The surface this binder covers is a helix and the strands beside it on a pyridoxamine 5'-phosphate oxidase-like protein from Modestobacter roseus. The helix presents arginines, a glutamine and a tryptophan, while the strands mix hydrophobic, polar and charged side chains. The binder is a nanobody of 119 residues, numbered sequentially rather than by an antibody scheme. All structures and changes in binding here are computed, and none has been measured.

Target sequence: MSPTGAGREPEALRAPECLRLLGTRDVGRIAFTAGALPVLQPVSYLLSGQELLVPVDARSELADAARAAVLALQVDDVDADGRTGWDVTVLGPSRLVHDPDQVARLDRWGVRPWFPATRHCYVMLRAATLSGRRLRTGPAPRPSTGTTSVPIWAR

Starting nanobody: EVQLLESGGGLVQPGGSLRLSCAASGRTSGILIMAWFRQAPGKERELVSEIMSAGYTYYADSVKGRFTISRDNSKNTLYLQMNSLKPEDTAVYYCNAFVSRDDGSSDYWGQGTLVTVSS

The two are predicted to dock like this:
């Protein structure tokens, strides 16, 4: 059963592990189309079941694109020095929640827009397709002489 | 398309307890939040407690510590355990489900169950 390879090969993650990993983070990158061009944007999210709640500025291009689209969101935790870590990609249909009473109800759960917004709404992204990869090099060495903290980017 | 049926209301003395149940049926996929609201005579309907599908809970300040919300996902049933009841808790209690699906988001409401707390 031991792997036989010339190097480190990524392991494909199954959907339950992808969901678990999504639940361990709260910021990702969402991909959408605006003006016929691809756009990537950091977003805050909360995973509940198979639904991602993504607060965004109600007047943003992302809100416009998300009304009735299929969008992608990717989350990772990678170590460039060790060339290890994982990524998970969500692909699924999106829609908006923008009714003020419904927005206020979702606000109770504490996810805030990544970028400040005068008025926000929620992109609801269903995790219809989950894919992910993990690259390992064996047991991680303990940090013994210096520690590198690599947040995905400053929160 | 979601039907909600409350039960467990009744007359109880101050300090008493009741347990409300709400059974959800129909197209129950996409229920994101289930909640209990109440409406006292002459007052606006108010949120009592809610639970998200991830098990996160919220309680209004007036009921915190006395009421416990829970959800049995295998039966699509929502519960509200109400302890240390006060006359101020007298109201019609409504089950609510906030559903998020491809065709939009909607609230569904039950018909309500009356709770009367009276000495």
């Amino acid at each position: 059963m031991s792997p036989t390879g010339a190097g480190r090969e990524p392991e494909a993650l199954r959907a339950p592990e992808c969901l678990r990993l999504l639940g361990t983070r709260d910021v990702g990158r969402i991909a959408f189309t605006a003006g016929a061009l691809p756009v990537l944007q950091p977003v805050s999210y909360l995973l509940s079941g198979q639904e991602l709640l993504v607060p965004v500025d109600a007047r943003s291009e992302l809100a416009d694109a998300a009304r009735a689209a299929v969008l992608a969101l990717q989350v990772d935790d990678v170590d460039a020095d060790g060339r290890t870590g994982w990524d998970v990609t969500v692909l699924g249909p999106s829609r908006l929640v923008h009714d003020p009473d419904q927005v206020a109800r979702l606000d109770r759960w504490g996810v805030r827009p990544w970028f400040p917004a005068t008025r926000h709404c929620y992109v609801m992204l269903r995790a219809a397709t989950l894919s992910g990869r993990r690259l390992r090099t064996g047991p991680a060495p303990r940090p013994s002489t210096g520690t590198t903290s690599v947040p995905i980017w400053a929160r | 398309e979601v039907q909600l049926l409350e039960s467990g209301g009744g007359l109880v003395q101050p300090g008493g307890s009741l347990r409300l149940s709400c059974a959800a049926s129909g197209r129950t996929s996409g229920i994101l939040i289930m909640a209990w609201f109440r409406q006292a005579p002459g007052k606006e309907r108010e949120l009592v407690s809610e639970i998200m599908s991830a098990g996160y809970t919220y309680y209004a300040d007036s009921v915190k510590g006395r009421f416990t919300i829970s959800r049995d996902n295998s039966k699509n049933t929502l519960y509200l355990q109400m302890n240390s009841l006060k006359p101020e808790d007298t109201a019609v209690y409504y089950c609510n489900a906030f559903v998020s699906r491809d065709d939009g988001s909607s609230d569904y409401w039950g018909q309500g169950t009356l709770v009367t707390v009276s000495s």

Each trial makes a few swaps in the running best, which at first is the starting nanobody. Swapped residues always belong to the binder, and target residues are named as such.

Are L32→G, S53→A, Y58→K and R101→D favourable or unfavourable for binding? Strongly unfavourable, by prediction. In the starting design, L32 rests against target L53, S53 hydrogen bonds to target S48, Y58 lies against target R108, and R101 makes a backbone hydrogen bond with target R95. The variant cannot be placed reliably, so its contacts are unknown. Lost packing at 32 and a lysine beside a positive target arginine are both plausible costs.

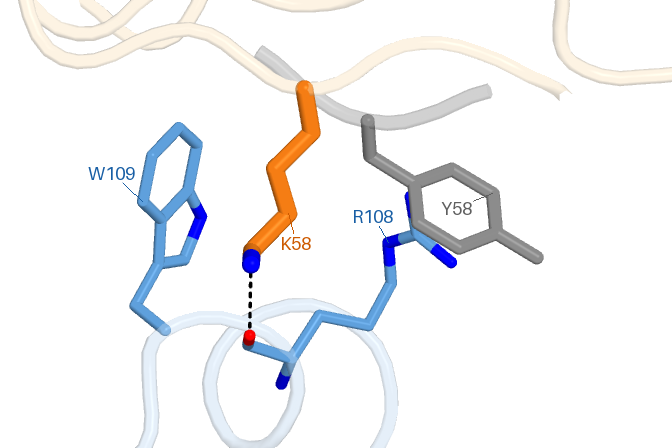
Y58→K near target R108 and W109, with the old side chain gray, the new one orange and target residues blue. Each close-up shows one of several predicted models, with close polar atoms joined by dashes; some don't hold up in repeat predictions, and the text doesn't count them.

Do I33→D and F98→T push affinity up or down? Far down in the prediction, with no dependable bound structure. I33 lies against target R105 and W109, and F98 against target Q102. An aspartate might seem a good partner for the arginine, but both swaps take hydrophobic surface away from the target helix, which probably outweighs any attraction.

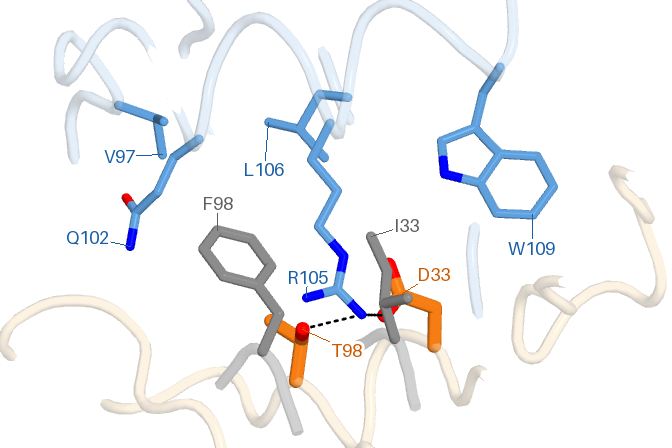
I33→D and F98→T beside target Q102, R105 and W109.

Does the variant with S53→F and F98→S gain or lose affinity compared with the running best? It is predicted to lose affinity. F53 trades the serine's hydrogen bond to target S48 for packing against target S48, E51 and M124. S98 hydrogen bonds to target Q102 where the ring used to pack, and binder V99 adds a backbone bond there. Further along CDR3, however, R101 loses its bond to target R95 and D102 its salt bridge to target R126. The gains apparently fail to cover the losses.

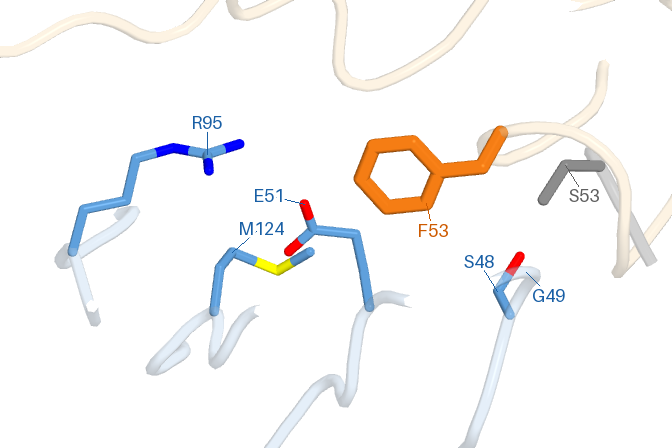
S53→F among target S48, E51 and M124.

Is the pair S100→R and D102→W favourable or unfavourable? The modelled effect is very unfavourable. S100 hydrogen bonds to target R95, and D102 pairs with target R126. No trustworthy pose emerges, but adding a positive charge and removing a negative one is likely a poor match for these arginines.

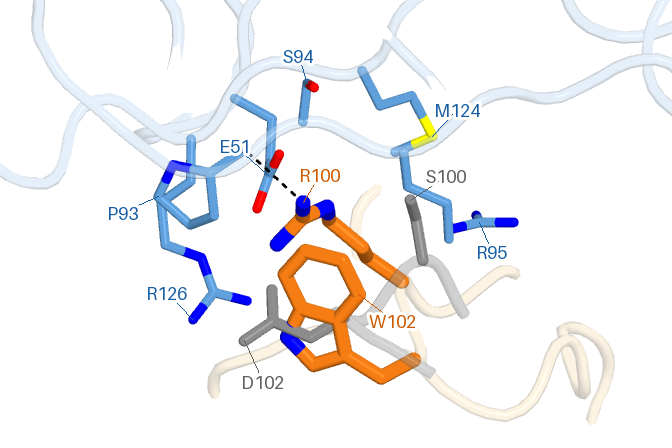
S100→R and D102→W near target E51, R95 and R126.

Which way do E50→L, S53→T, Y56→E and S105→W move affinity? Predicted affinity falls steeply, and the variant finds no settled position. Beforehand, E50 forms salt bridges with target R105 and R108, S53 bonds to target S48, Y56 leans on target W109, and S105 grazes target V97 and Q102. Leucine cannot form those salt bridges, which makes it a natural suspect, though any of the swaps could contribute.

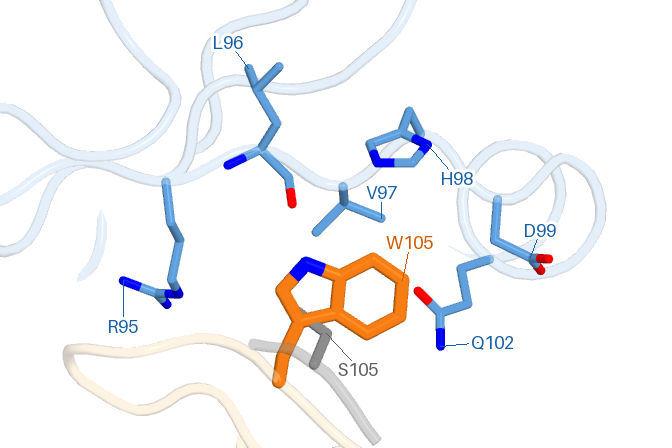
S105→W, laid onto the earlier design's pose, near target V97 and Q102.

With L32→I, A54→Q, S105→I and D107→E, does the binder gain or lose affinity? It gains in the prediction, and all four swaps are carried forward. I32 exchanges contact with target L53 for packing against target S48 and E51, plus a backbone bond to that serine. Where alanine had no steady partner, Q54 reaches target L47 and S48 and bonds to the backbone of target G49. I105 settles against target V97 and Q102, while E107 keeps the salt bridge to target R105. Binder F37, S53 and Y58 also pick up contacts. Fuller coverage of the strands may explain the gain, but no swap can be credited alone.

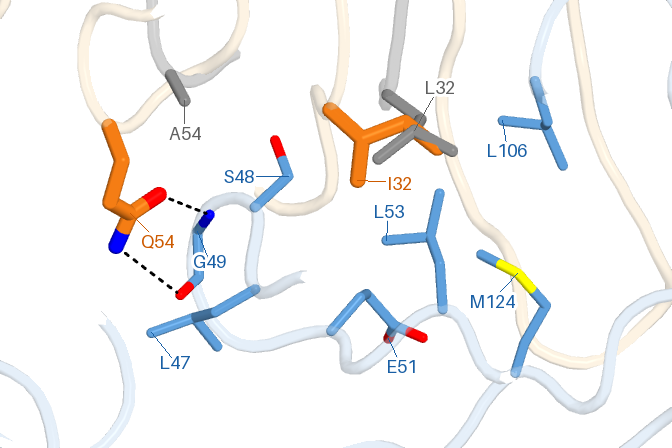
L32→I and A54→Q beside target L47, S48, G49 and E51.

Are I32→T and M52→Y favourable or unfavourable? They are computed to be highly unfavourable, leaving no reliable complex to inspect. In the running best, I32 sits against target S48 and E51, and M52 fits among target L46, S48 and W109. Threonine offers less hydrophobic surface, and a rigid tyrosine may be too large for the methionine's space.

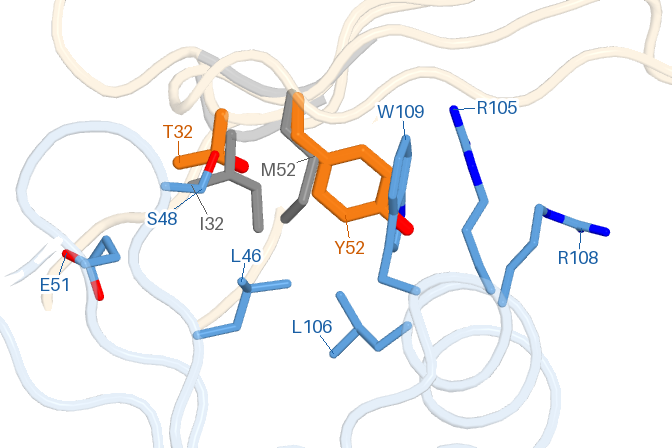
M52→Y and I32→T, laid onto the earlier design's pose, near target L46, S48, E51 and W109.

Do M52→L and R101→T send affinity up or down? Up, as modelled, and this variant becomes the running best. L52 keeps the methionine's partners, target L46, S48 and W109. T101 keeps the backbone bond to target R95, which needs no arginine side chain. Elsewhere I105 gains target M124, while I33 and Y56 ease away from target W109 and S100 loses a bond to target R95. The contacts alone do not explain the improvement, though removing a positive charge near target arginines may help.

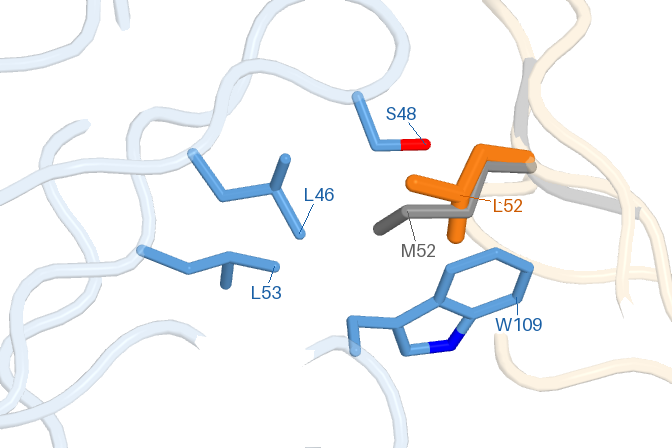
M52→L among target L46, S48, L53 and W109.

Does the variant carrying A35→Y and D103→G gain or lose affinity? It is expected to lose a great deal, and its placement is uncertain. A35 only brushes target R105, as D103 does target R95 and L96, so lost contacts explain little. Tyrosine may crowd a small site, or glycine may loosen CDR3.

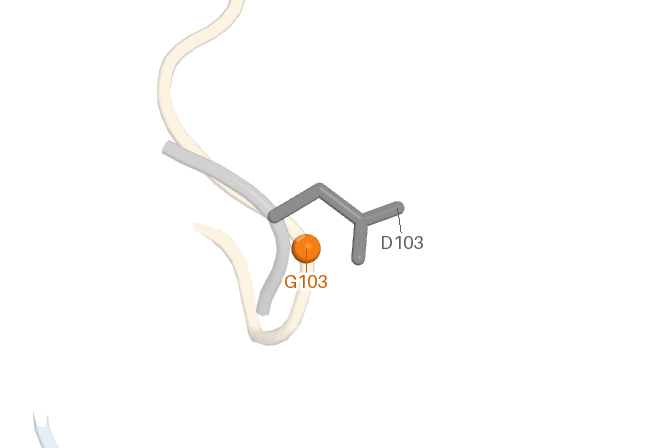
D103→G, laid onto the earlier design's pose, with no target residue close enough to be drawn.

Are Y56→M and I105→V favourable or unfavourable? Neither; the prediction looks neutral, and the running best stays as it is. M56 packs against target W109, which the tyrosine only skims, and V105 retains the isoleucine's contacts with target V97, Q102 and M124. I33 regains target W109 while F37 loses target R105, consistent with a roughly even trade.

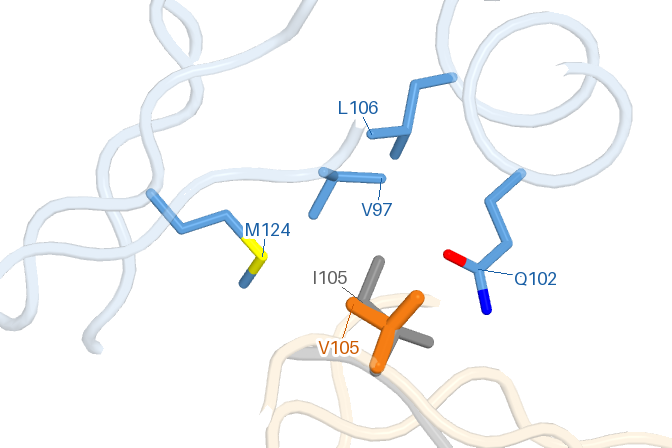
I105→V beside target V97, Q102 and M124.

Do I32→A and Q54→D raise or lower affinity? They lower predicted affinity sharply. A32 keeps the backbone bond to target S48 and contact with target E51, but no longer packs against the serine. D54 lacks the glutamine's bond to target G49 and hardly reaches target L47. CDR3 contacts also shift, with some gains but with I105 leaving target Q102. The shorter side chains seem unable to hold the patch around target S48.

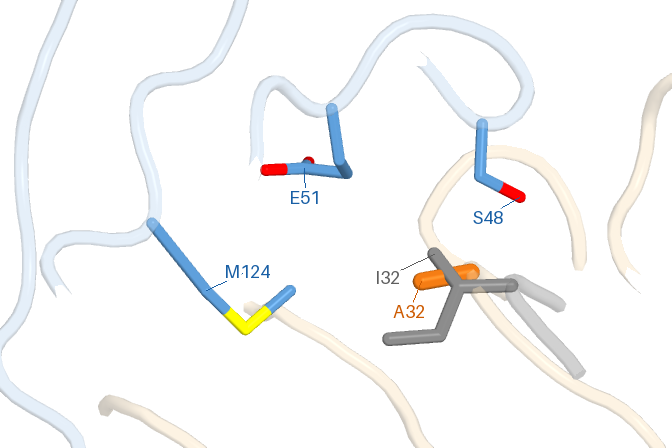
I32→A near target S48, E51 and M124.

Is affinity gained or lost with I32→D and E107→L? Much is lost, according to the computation, and no convincing pose remains. Aspartate puts a negative charge where I32 packs against target E51, itself an acid. Leucine removes the charge that pairs E107 with target R105. Both swaps plausibly work against the target's charge pattern.

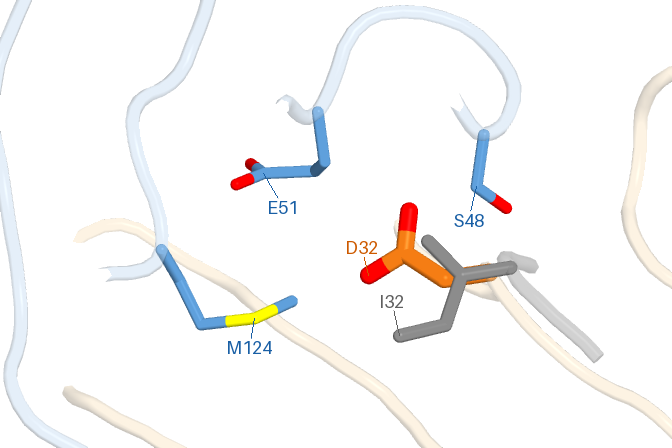
I32→D near target S48, E51 and M124.

Is the set I32→P, Y58→F, F98→R and S106→R favourable or unfavourable? It is predicted to be severely unfavourable, with the binding position unresolved. Proline could disturb the backbone bond between I32 and target S48. R98 puts a positive charge where phenylalanine lies against target Q102 and R105. The other swaps look milder, since F58 keeps a ring for target R108 and W109, and S106 has no steady partner to lose.

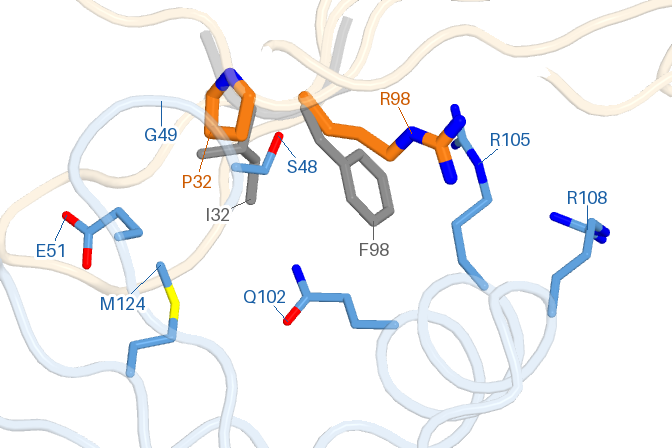
I32→P and F98→R, laid onto the earlier design's pose, near target S48, E51, Q102 and R105.

Do Y56→L and Y58→N push affinity up or down? Up, by prediction, and both join the running best. L56 packs against target W109, which Y56 scarcely reaches. N58 stays in contact with that tryptophan and replaces the ring's packing against target R108 with a hydrogen bond to its backbone. Methionine at 56 also reached target W109 in a neutral trial, so the new bond may matter, though neither swap is tested alone.

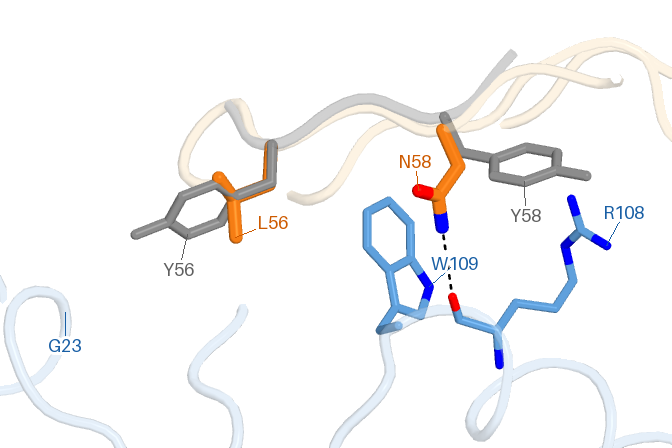
Y58→N and Y56→L beside target G23, R108 and W109.

Does the variant with S100→K and D103→N gain or lose affinity? It loses heavily in the model. K100 turns the serine's hydrogen bond with target E51 into a salt bridge and reaches target M124, while position 103 stays marginal. However, I32 loses its packing against target S48 and E51, and T101 its backbone bond to target R126. The long lysine may win its salt bridge by displacing neighbours.

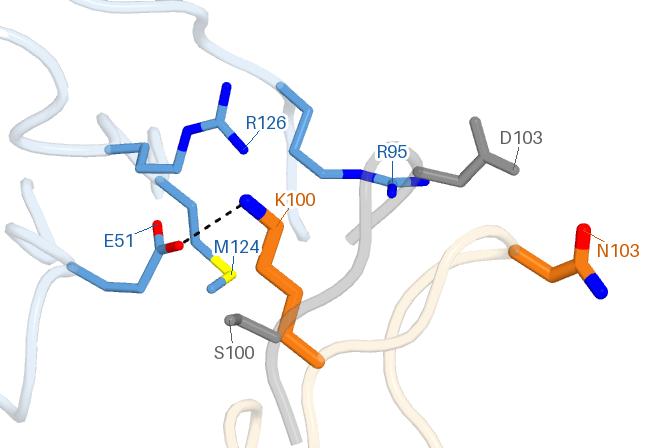
S100→K and D103→N near target E51, R95, M124 and R126.

Are I33→F, F98→L, G104→S and I105→L favourable or unfavourable? Strongly unfavourable, as computed. Positions 33 and 104 go from faint to firmer contact: F33 packs against target L53, L106 and W109, and S104 forms a backbone bond with target R95. L105 keeps the isoleucine's partners, but L98 gives up the ring's packing against target Q102 and R105. That loss may contribute, although the contacts do not account for so large a drop.

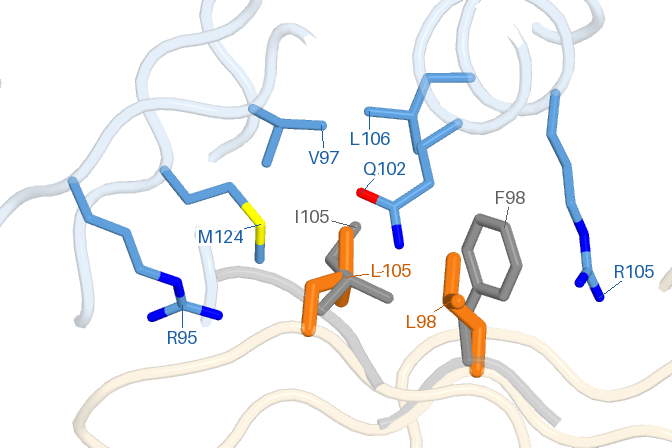
I105→L and F98→L near target V97, Q102, R105 and M124.

The overall best design carries L32→I, M52→L, A54→Q, Y56→L, Y58→N, R101→T, S105→I and D107→E. It is predicted to bind far better than the starting nanobody, and its interface is modelled with confidence.

Final sequence: EVQLLESGGGLVQPGGSLRLSCAASGRTSGIIIMAWFRQAPGKERELVSEILSQGLTNYADSVKGRFTISRDNSKNTLYLQMNSLKPEDTAVYYCNAFVSTDDGISEYWGQGTLVTVSS

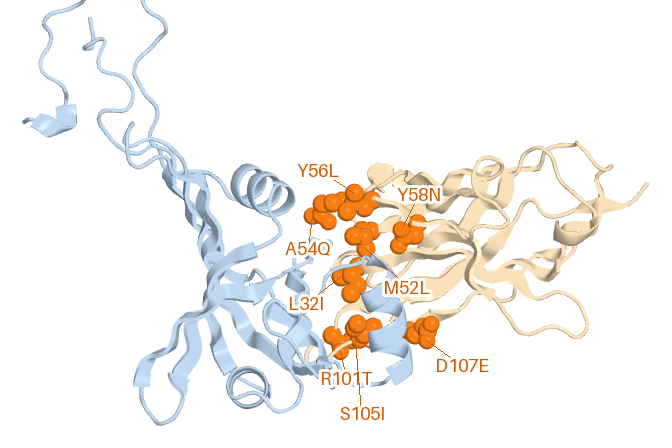
The whole final complex, with the target pale blue, the binder pale orange and side chains that differ from the start as orange spheres.

Along the target helix, the predictions favour acids at binder 50 and 107, both pairing with target R105 and the first also with target R108. Binder F37, N96 and F98 also surround target R105, and every trial replacing F98 fares worse, though always alongside other swaps. Around target W109, the favoured set is leucine at binder 52 and 56, with asparagine at 58 bonding to the helix backbone.

On the strands, the predictions favour isoleucine at binder 32, serine at 53 and glutamine at 54 around target S48. In CDR3 they favour a small polar residue at 100, threonine making backbone bonds at 101, an acid at 102 for target R126, and isoleucine or valine at 105 against target V97 and M124.

Because swaps always come in groups, the warnings are inferences: avoid small, polar or proline residues at binder 32, new positive charges at 58, 98 or 100, loss of the salt-bridging acids, and bulky rings at 33, 35, 52, 53 or 105. A new contact is worth having only if it outweighs what it disturbs nearby.